The target is a polymerase nucleotidyl transferase domain-containing protein from Sphingomonadales.

Target sequence: MTRILEVFGFGSFFRGAKDAKDIDILLIHQSSDPASCRFAIECKAHFQHHLPNVDVVMLSKTEEAQKQFIAKSGALGLGTIASKDSRMQVSNMARLIIRRNEITTEVPSC

Starting nanobody, numbered sequentially along the chain: EVQLLESGGGLVQPGGSLRLSCAASGRTSSIYNMGWFRQAPGKGREFVATISKDDGSTYYGDSVKGRFTISRDNSKNTAYLQMNSLRAEDTAVYYCAANQVNIYYYSDSLYYLYWGQGTQVTVSS

A model of the two together, with the target as the first chain:
């Protein structure tokens, strides 16, 4: 059974703040059953392995509907991780997150 | 790791057609997005088209919409760009690009990790 995890970025890093050191990631897992929660936890660990100073918030779809965290934090949708090859997919996404920040923060804004 | 090899570029008259191919090798079963970008002399890379491996969704840059069609053949791990009604402003080096994760920013070249060497397309009368 293939599970899907939605990934969002929030906080000052994703708003383009020049001095942002913390990377804030929101993971939305499909349901609250043990397998769905375990998949999200595994992906969190993979993100923590690849990203320095990452803070990870995990919510089910139901919890997000109740909390409205995405709207309240202004979270930016980044993509999805599938349970098949999740380790490699997280690695790919982490590399793109870091590369985006390096180019964005090094370009002078006038 | 994925390697991409473009082919099918060349010289064509305005109004003509050309089909580009991008053959992927390596860990091809994990490719999620495959797409095409182009770079004209003195310009940055412009998004042309992308196709998602999962659901086959296709997306096009505004300048090519209605004239270009992206497709793929999963059995050959190859993406195709059919270019019709070509114009002088389509002259560029065309690059195949890919990533191995579903990223929503498919029109931004910064969100592709793997790139081919490029193939030249020249539209000239």
């Amino acid at each position: 059974m293939t599970r899907i995890l939605e990934v969002f970025g929030f906080g000052s890093f994703f708003r383009g703040a020049k001095d942002a050191k913390d990377i804030d990631i929101l993971l939305i897992h499909q349901s609250s059953d043990p397998a769905s929660c375990r998949f999200a936890i595994e992906c969190k660990a993979h993100f923590q392995h690849h990203l320095p100073n990452v803070d990870v918030v995990m919510l089910s779809k139901t919890e997000e509907a109740q909390k409205q965290f995405i709207a309240k934090s202004g979270a930016l949708g980044l993509g999805t991780i599938a349970s098949k090859d999740s380790r490699m997919q997280v690695s790919n996404m982490a590399r793109l997150i870091i590369r985006r920040n390096e180019i964005t923060t090094e370009v002078p804004s006038c | 790791e994925v390697q991409l090899l473009e082919s099918g570029g060349g010289l064509v008259q305005p109004g003509g057609s050309l089909r580009l191919s991008c053959a992927a090798s390596g860990r091809t079963s994990s490719i999620y997005n495959m797409g095409w970008f182009r770079q004209a002399p003195g310009k940055g890379r412009e998004f042309v088209a992308t196709i998602s491996k999962d659901d086959g969704s296709t997306y096009y840059g505004d300048s090519v919409k209605g004239r270009f069609t992206i497709s793929r053949d999963n059995s050959k791990n190859t993406a195709y760009l059919q270019m019709n009604s070509l114009r002088a402003e389509d002259t560029a080096v065309y690059y195949c690009a890919a990533n191995q994760v579903n990223i929503y920013y498919y029109s931004d070249s910064l969100y592709y990790l793997y790139w081919g060497q490029g193939t030249q397309v020249t539209v000239s009368s």

All structures here are computed, so every effect on binding is a prediction rather than a measurement.

The first candidate makes the replacement Y104→F in the nanobody's CDR3. The tyrosine lies along the target strand from G77 to T80 and forms a backbone hydrogen bond with L78. Predicted binding is essentially unchanged, and the starting design remains the reference, the best so far against which each candidate is compared. Phenylalanine keeps these contacts, suggesting that the hydroxyl is dispensable, although hydrogen bonds to target N92 and R99 drop out elsewhere.

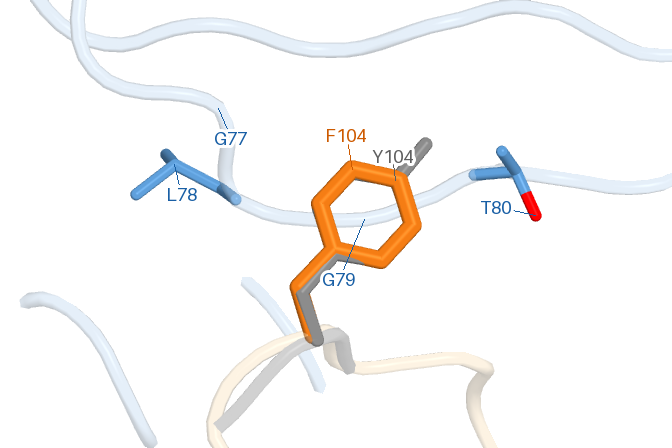
Y104→F beside target G77 to T80, with the old side chain in gray, the new one in orange and target residues in blue. The close-ups each come from a single predicted structure, whose polar contacts are dashed; the text counts only contacts that most of the models share.

V101→S changes a CDR3 valine that nestles against Q89, N92 and M93 of a target helix. It is expected to reduce affinity sharply and is not kept. The model cannot place this nanobody reliably, so there are no new contacts to read. Serine probably offers too little nonpolar surface to cover the patch around target M93.

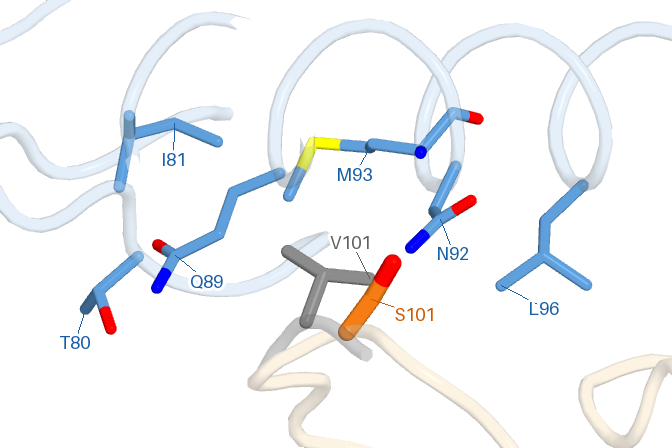
V101→S with target Q89, N92, M93 and L96.

Y111→N replaces a CDR3 tyrosine that rests against target R100 and hydrogen-bonds to it. This candidate scores above the reference and takes its place. The asparagine only grazes target L96 and R100, while binder Y105 and L110 also lose interactions. Binder D108 now has a salt bridge to R100, which may help, but the gain is hard to explain from the contacts.

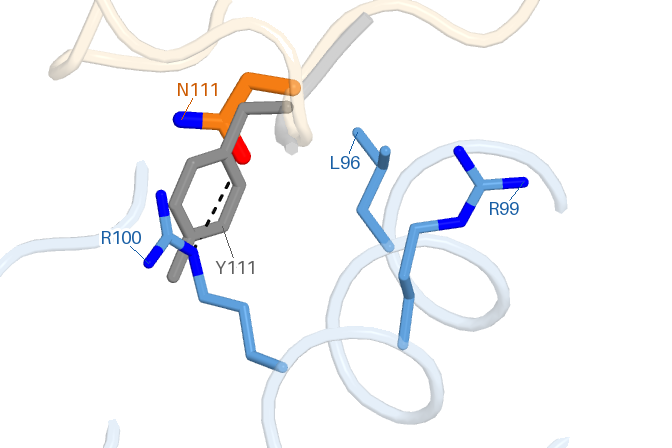
Y111→N with target L96, R99 and R100.

Next comes Q100→H, at a CDR3 glutamine that leans on target M88. Predicted binding is weaker, so glutamine stays. Histidine retains the M88 contact and adds both packing and a backbone hydrogen bond with target N92. These additions do not account for the decline, though a rigid ring may fit here less comfortably than a flexible chain.

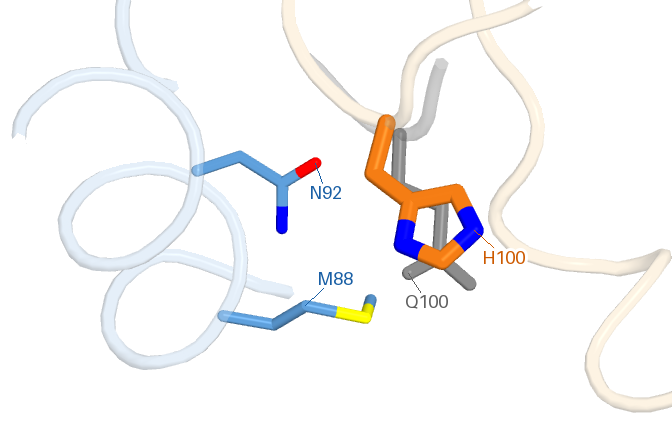
Q100→H with target M88 and N92.

V101→I adds one carbon to the valine seated against target Q89, N92 and M93. The candidate scores below the reference and is dropped. Isoleucine reaches target L96 as well, but binder I103 loses its contact with M93. Taken with the serine result, this suggests a closely sized site, where extra bulk displaces a neighbor and a small polar group is insufficient.

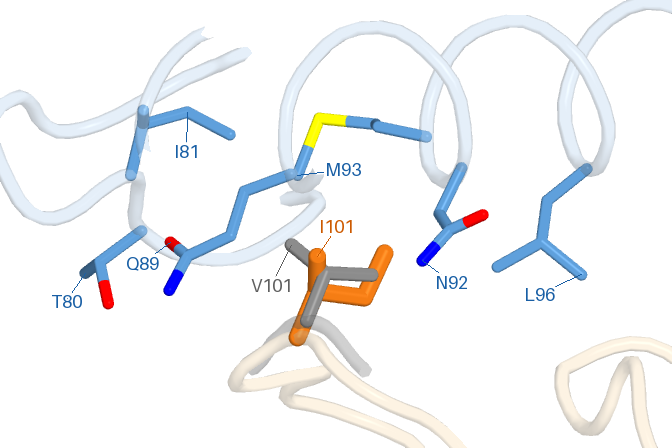
V101→I with target Q89, N92, M93 and L96.

Q100→F/N102→F/Y104→N/Y105→G changes four CDR3 positions. In the reference, Q100 touches target M88, N102 hydrogen-bonds to T80 through both backbone and side chain, Y104 covers G77 to T80, and Y105 only brushes G77. Predicted binding is much weaker, and the set is discarded. F100 gains backbone hydrogen bonds to target Q89 and N92, and the backbone pairing with the strand survives. However, F102 cannot make the side-chain bond to T80, N104 covers only G77 and L78, and G105 has no lasting contact. A looser hold on the strand is plausible, but no single replacement can be blamed.

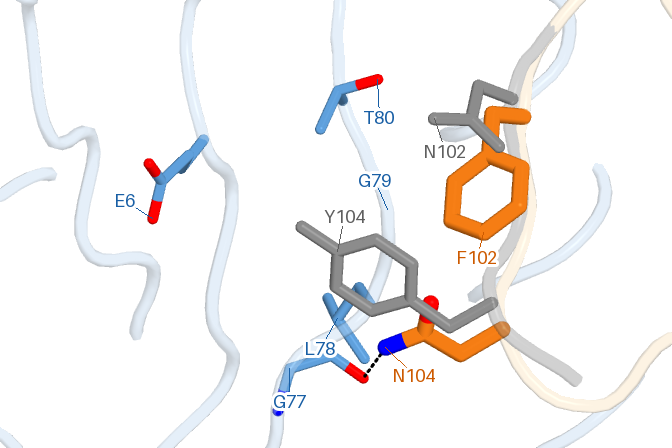
N102→F and Y104→N with target G77 to T80.

Another CDR3 combination is I103→F/Y104→L/D108→N/N111→Y. Binder I103 sits on target M93 and L96, Y104 lines the strand, D108 pairs with R100, and N111 lightly touches L96 and R100. The candidate scores far below the reference, which stands. F103 adds target L78, and Y111 packs against target R100 and I103, but L104 no longer reaches T80, the salt bridge disappears, and binder S30 leaves M88. Losing the charge pair or the ring at 104 could matter, as could undoing the earlier gain at 111.

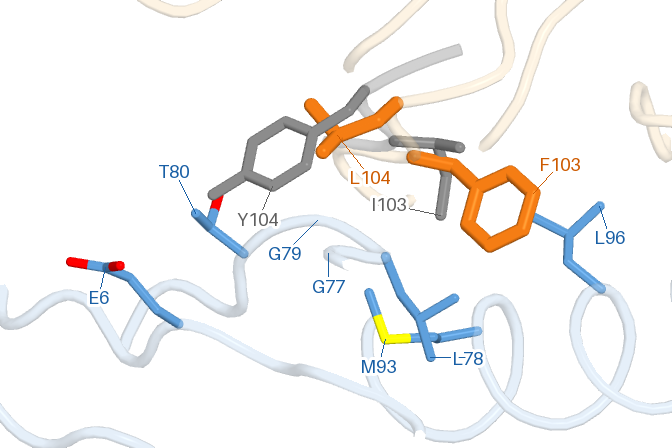
I103→F and Y104→L with target G77 to T80, M93 and L96.

Y104→T, made alone, puts a short branched side chain in place of the ring that spans target G77 to T80. A large reduction in affinity is expected, and tyrosine is retained. Threonine preserves the backbone bond to target L78 and adds a hydrogen bond to the G79 backbone, but the packing along the strand is gone, as is binder I103's contact with M93. Glycines leave a strand's backbone exposed, and a flat ring, whether tyrosine or phenylalanine, probably covers that surface much better.

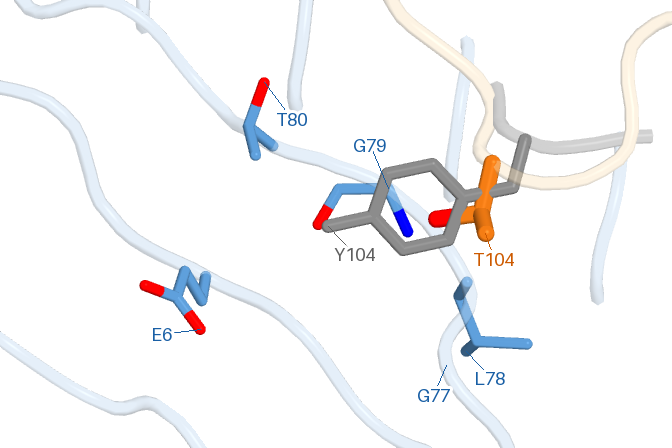
Y104→T with target G77 to T80.

L110→I alters the branching of a CDR3 leucine that contacts I103 on a target helix. It scores level with the reference and is not adopted. The isoleucine gives up that packing while its backbone bonds to target R99, so one interaction may simply offset the other.

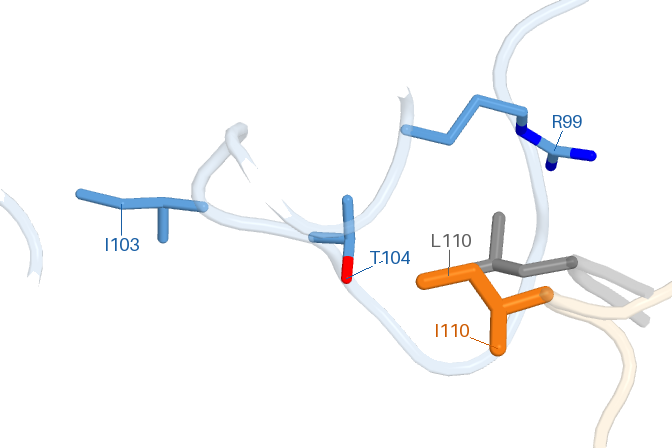
L110→I with target R99, I103 and T104.

S30→A/V101→T/D108→I/L110→I combines a CDR1 replacement with three in CDR3. The original residues touch, in order, target M88, the Q89/N92/M93 patch, R100 and I103. Predicted binding is far weaker, and none is carried forward. No dependable complex emerges. L110→I was neutral alone, so suspicion falls on the others, particularly the hydroxyl introduced at the sensitive 101 site and the charge removed at 108, but their effects cannot be separated.

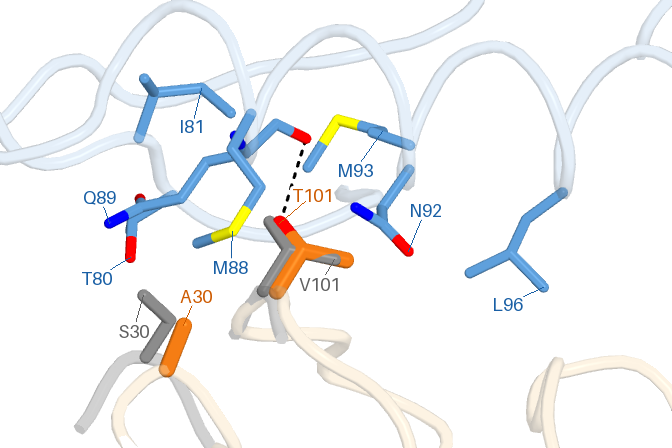
S30→A and V101→T with target M88, Q89, N92 and M93.

I103→F is now tried by itself, at the binder isoleucine that lies on target M93 and L96. The replacement is expected to enhance affinity, and this candidate becomes the reference. Phenylalanine keeps both helix contacts and extends to L78 on the target strand, while binder Y105 regains its packing on L78 and its hydrogen bond to the G77 backbone. The larger ring appears to fill the hydrophobic space between helix and strand. Its benefit was evidently hidden in the earlier combination.

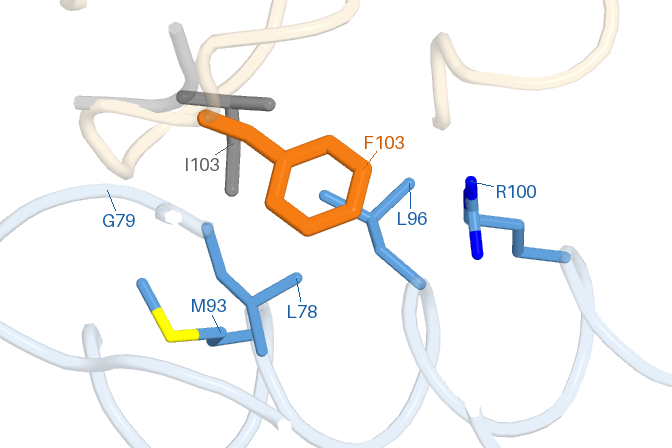
I103→F with target L78, G79, M93 and L96.

In CDR1, S30→N lengthens a serine that touches target M88. No appreciable change in affinity is predicted, and serine remains. Asparagine keeps M88 and also contacts and hydrogen-bonds to D85 in a target loop. A polar bond at the rim may gain little because water can satisfy the same groups.

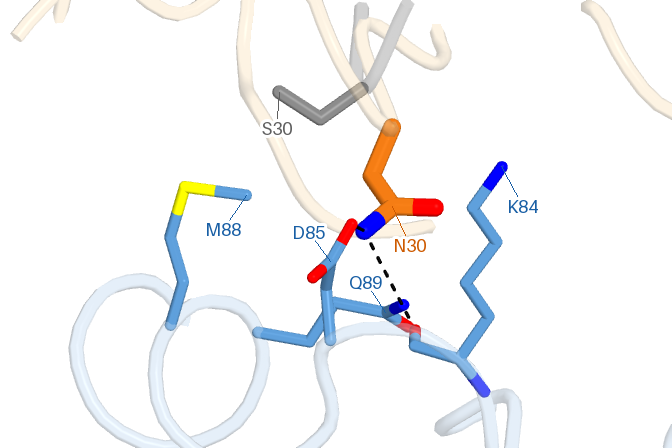
S30→N with target K84, D85, M88 and Q89.

L113→P replaces the CDR3 leucine that fits against target N92, R95 and L96. This candidate falls far below the reference in predicted binding and is set aside. Proline makes only glancing contact with R95, binder Y112 loses its backbone bond to target R99, and binder Y105 leaves L78. New contacts from binder Y105 and D108 to target R100 do not compensate. Proline likely both removes useful packing and constrains the neighboring backbone.

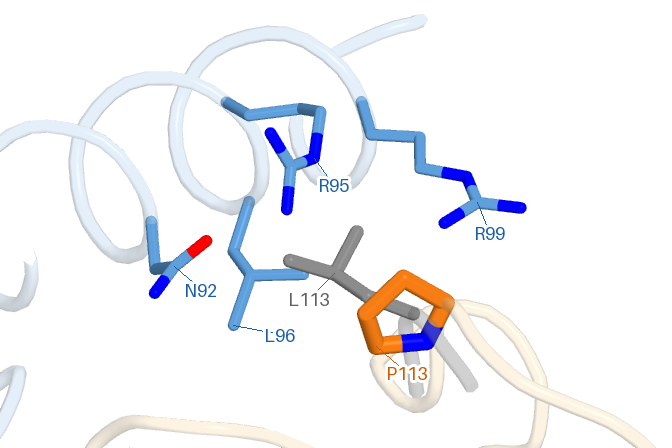
L113→P with target N92, R95, L96 and R99.

Y112→H changes a CDR3 residue whose contact is a backbone hydrogen bond to target R99. Predicted binding is about the same, leaving the reference in place. Histidine makes the same bond, although binder Y105 slips off target L78. Since the interaction uses the main chain, the identity of the ring seems to matter little.

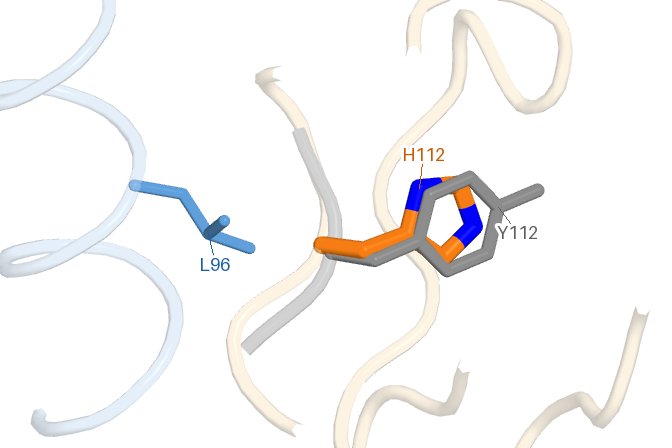
Y112→H near target L96.

S30→P/F103→N/Y104→D/L110→Y involves binder residues that respectively touch target M88, the L78/M93/L96 cluster, the G77 to G79 strand and I103. The set is expected to reduce affinity greatly and is not taken up. Its binding arrangement is too uncertain to interpret. Exchanging two central aromatic rings for small polar or charged groups is a likely cause, though the other two replacements may contribute.

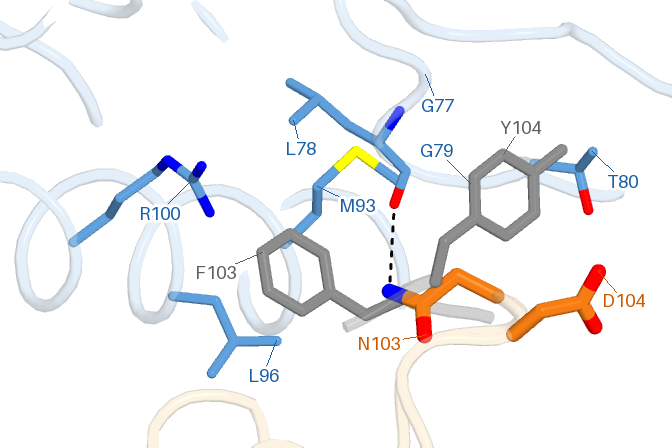
F103→N and Y104→D with target G77 to T80, M93 and L96.

N102→W/F103→I/Y104→W/L113→I acts on CDR3. N102 hydrogen-bonds to target T80, F103 bridges L78, M93 and L96, Y104 covers G77 to G79, and L113 contacts N92, R95 and L96. The candidate scores well below the reference and is abandoned. Modeling gives no trustworthy placement. Two tryptophans may crowd the strand, and the earlier gain at 103 is reversed, but the individual costs are unknown.

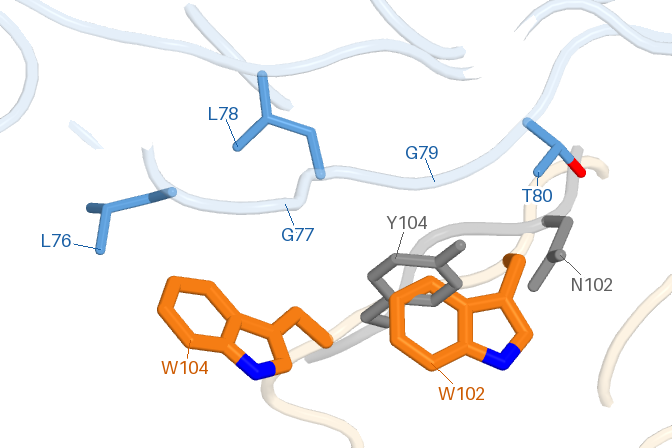
N102→W and Y104→W, overlaid on the reference pose, with target L76 to T80.

R27→N/Y105→G/L110→F/Y112→H makes one replacement in CDR1 and three in CDR3. R27 only skims target M88, Y105 bonds to the G77 backbone and touches L78, L110 contacts target I103, and Y112 bonds to R99 through its backbone. Predicted binding is stronger, and all four enter the new reference. N27 and G105 make no persistent target contact, H112 keeps its bond, and F110 both packs against target I103 and forms a backbone bond to R99. That dual contact may help, as might greater freedom for the loop at G105. Only Y112→H has been tested alone, with little effect, so the credit belongs to the set.

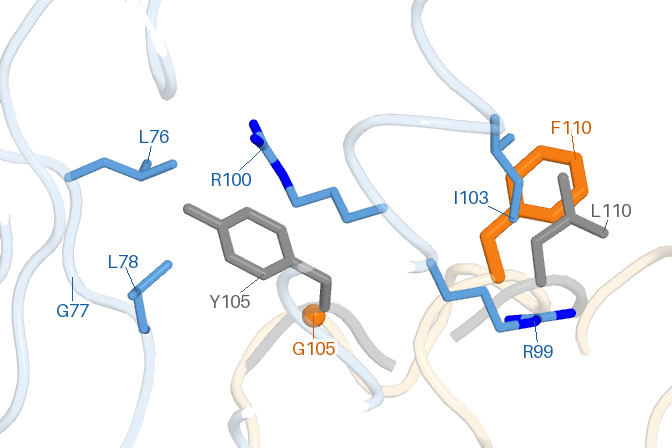
Y105→G and L110→F with target G77, L78, R99 and I103.

Y114→V replaces a tyrosine at the end of CDR3 that hydrogen-bonds to target N92 and R95. A steep loss of affinity is predicted, so tyrosine stays. The model finds no convincing way to dock the candidate. Valine lacks both the reach and the hydroxyl to serve these polar residues, and the ring may also have supported the loop.

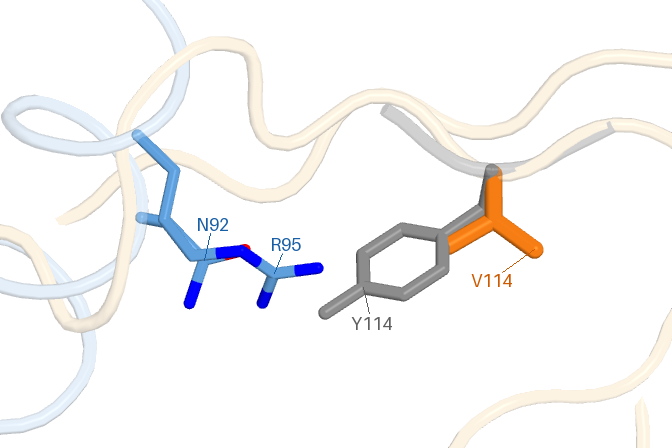
Y114→V, overlaid on the reference pose, with target N92 and R95.

Q100→F, on its own, places an aromatic ring where the CDR3 glutamine meets target M88. It scores far below the reference and is not retained. The complex cannot be modeled with confidence. Histidine also lowered predicted binding here, suggesting that this position accommodates a slender polar chain better than a ring, despite the nearby methionine.

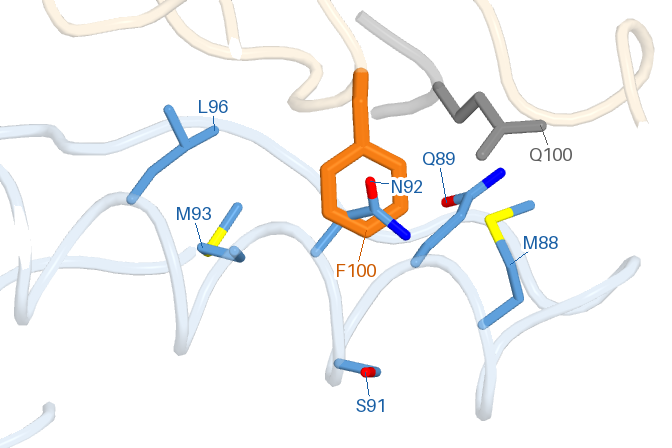
Q100→F, overlaid on the reference pose, with target M88, Q89, N92 and M93.

The best design overall carries R27→N/I103→F/Y105→G/L110→F/Y111→N/Y112→H. Its predicted binding is much stronger than that of the starting nanobody, and its interface is modeled with confidence.

Final sequence: EVQLLESGGGLVQPGGSLRLSCAASGNTSSIYNMGWFRQAPGKGREFVATISKDDGSTYYGDSVKGRFTISRDNSKNTAYLQMNSLRAEDTAVYYCAANQVNFYGYSDSFNHLYWGQGTQVTVSS

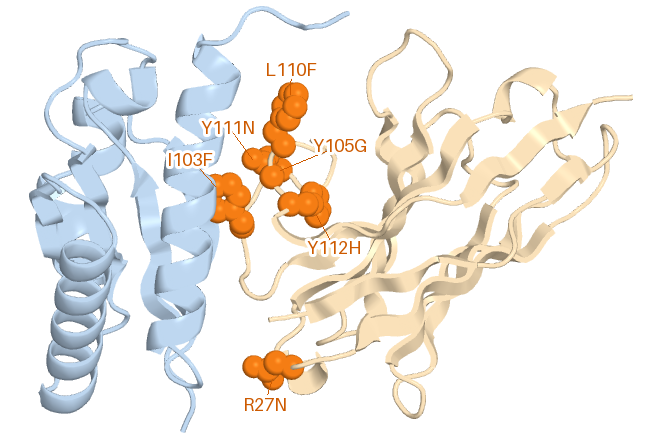
The final complex, with the target in pale blue, the nanobody in pale orange and side chains that differ from the start as orange spheres.

For this target, the predictions favor a CDR3 that pairs with the G77 to T80 strand while packing against the helical surface from M88 to R99. Along the strand, binder N102 supplies hydrogen bonds to T80, though it was never changed alone, and position 104 does best with tyrosine or phenylalanine. Against the helix, the preferred binder residues are a flexible glutamine at 100, a compact valine at 101, a phenylalanine at 103 that joins target L78 to M93 and L96, a leucine at 113, and a tyrosine at 114 that bonds to target N92 and R95.

Binder positions 110 and 112 hold target R99 through their backbones and tolerate some side-chain variation, and asparagine is favored over tyrosine at 111. The CDR1 contacts appear secondary, and a modeled salt bridge from framework E1 to target R95 remains untested. The predictions argue against rings at binder position 100, serine or extra bulk at 101, small polar residues at 104, proline at 113 and valine at 114. They favor a close fit in the central hydrophobic patch over additional hydrogen bonds at its edge.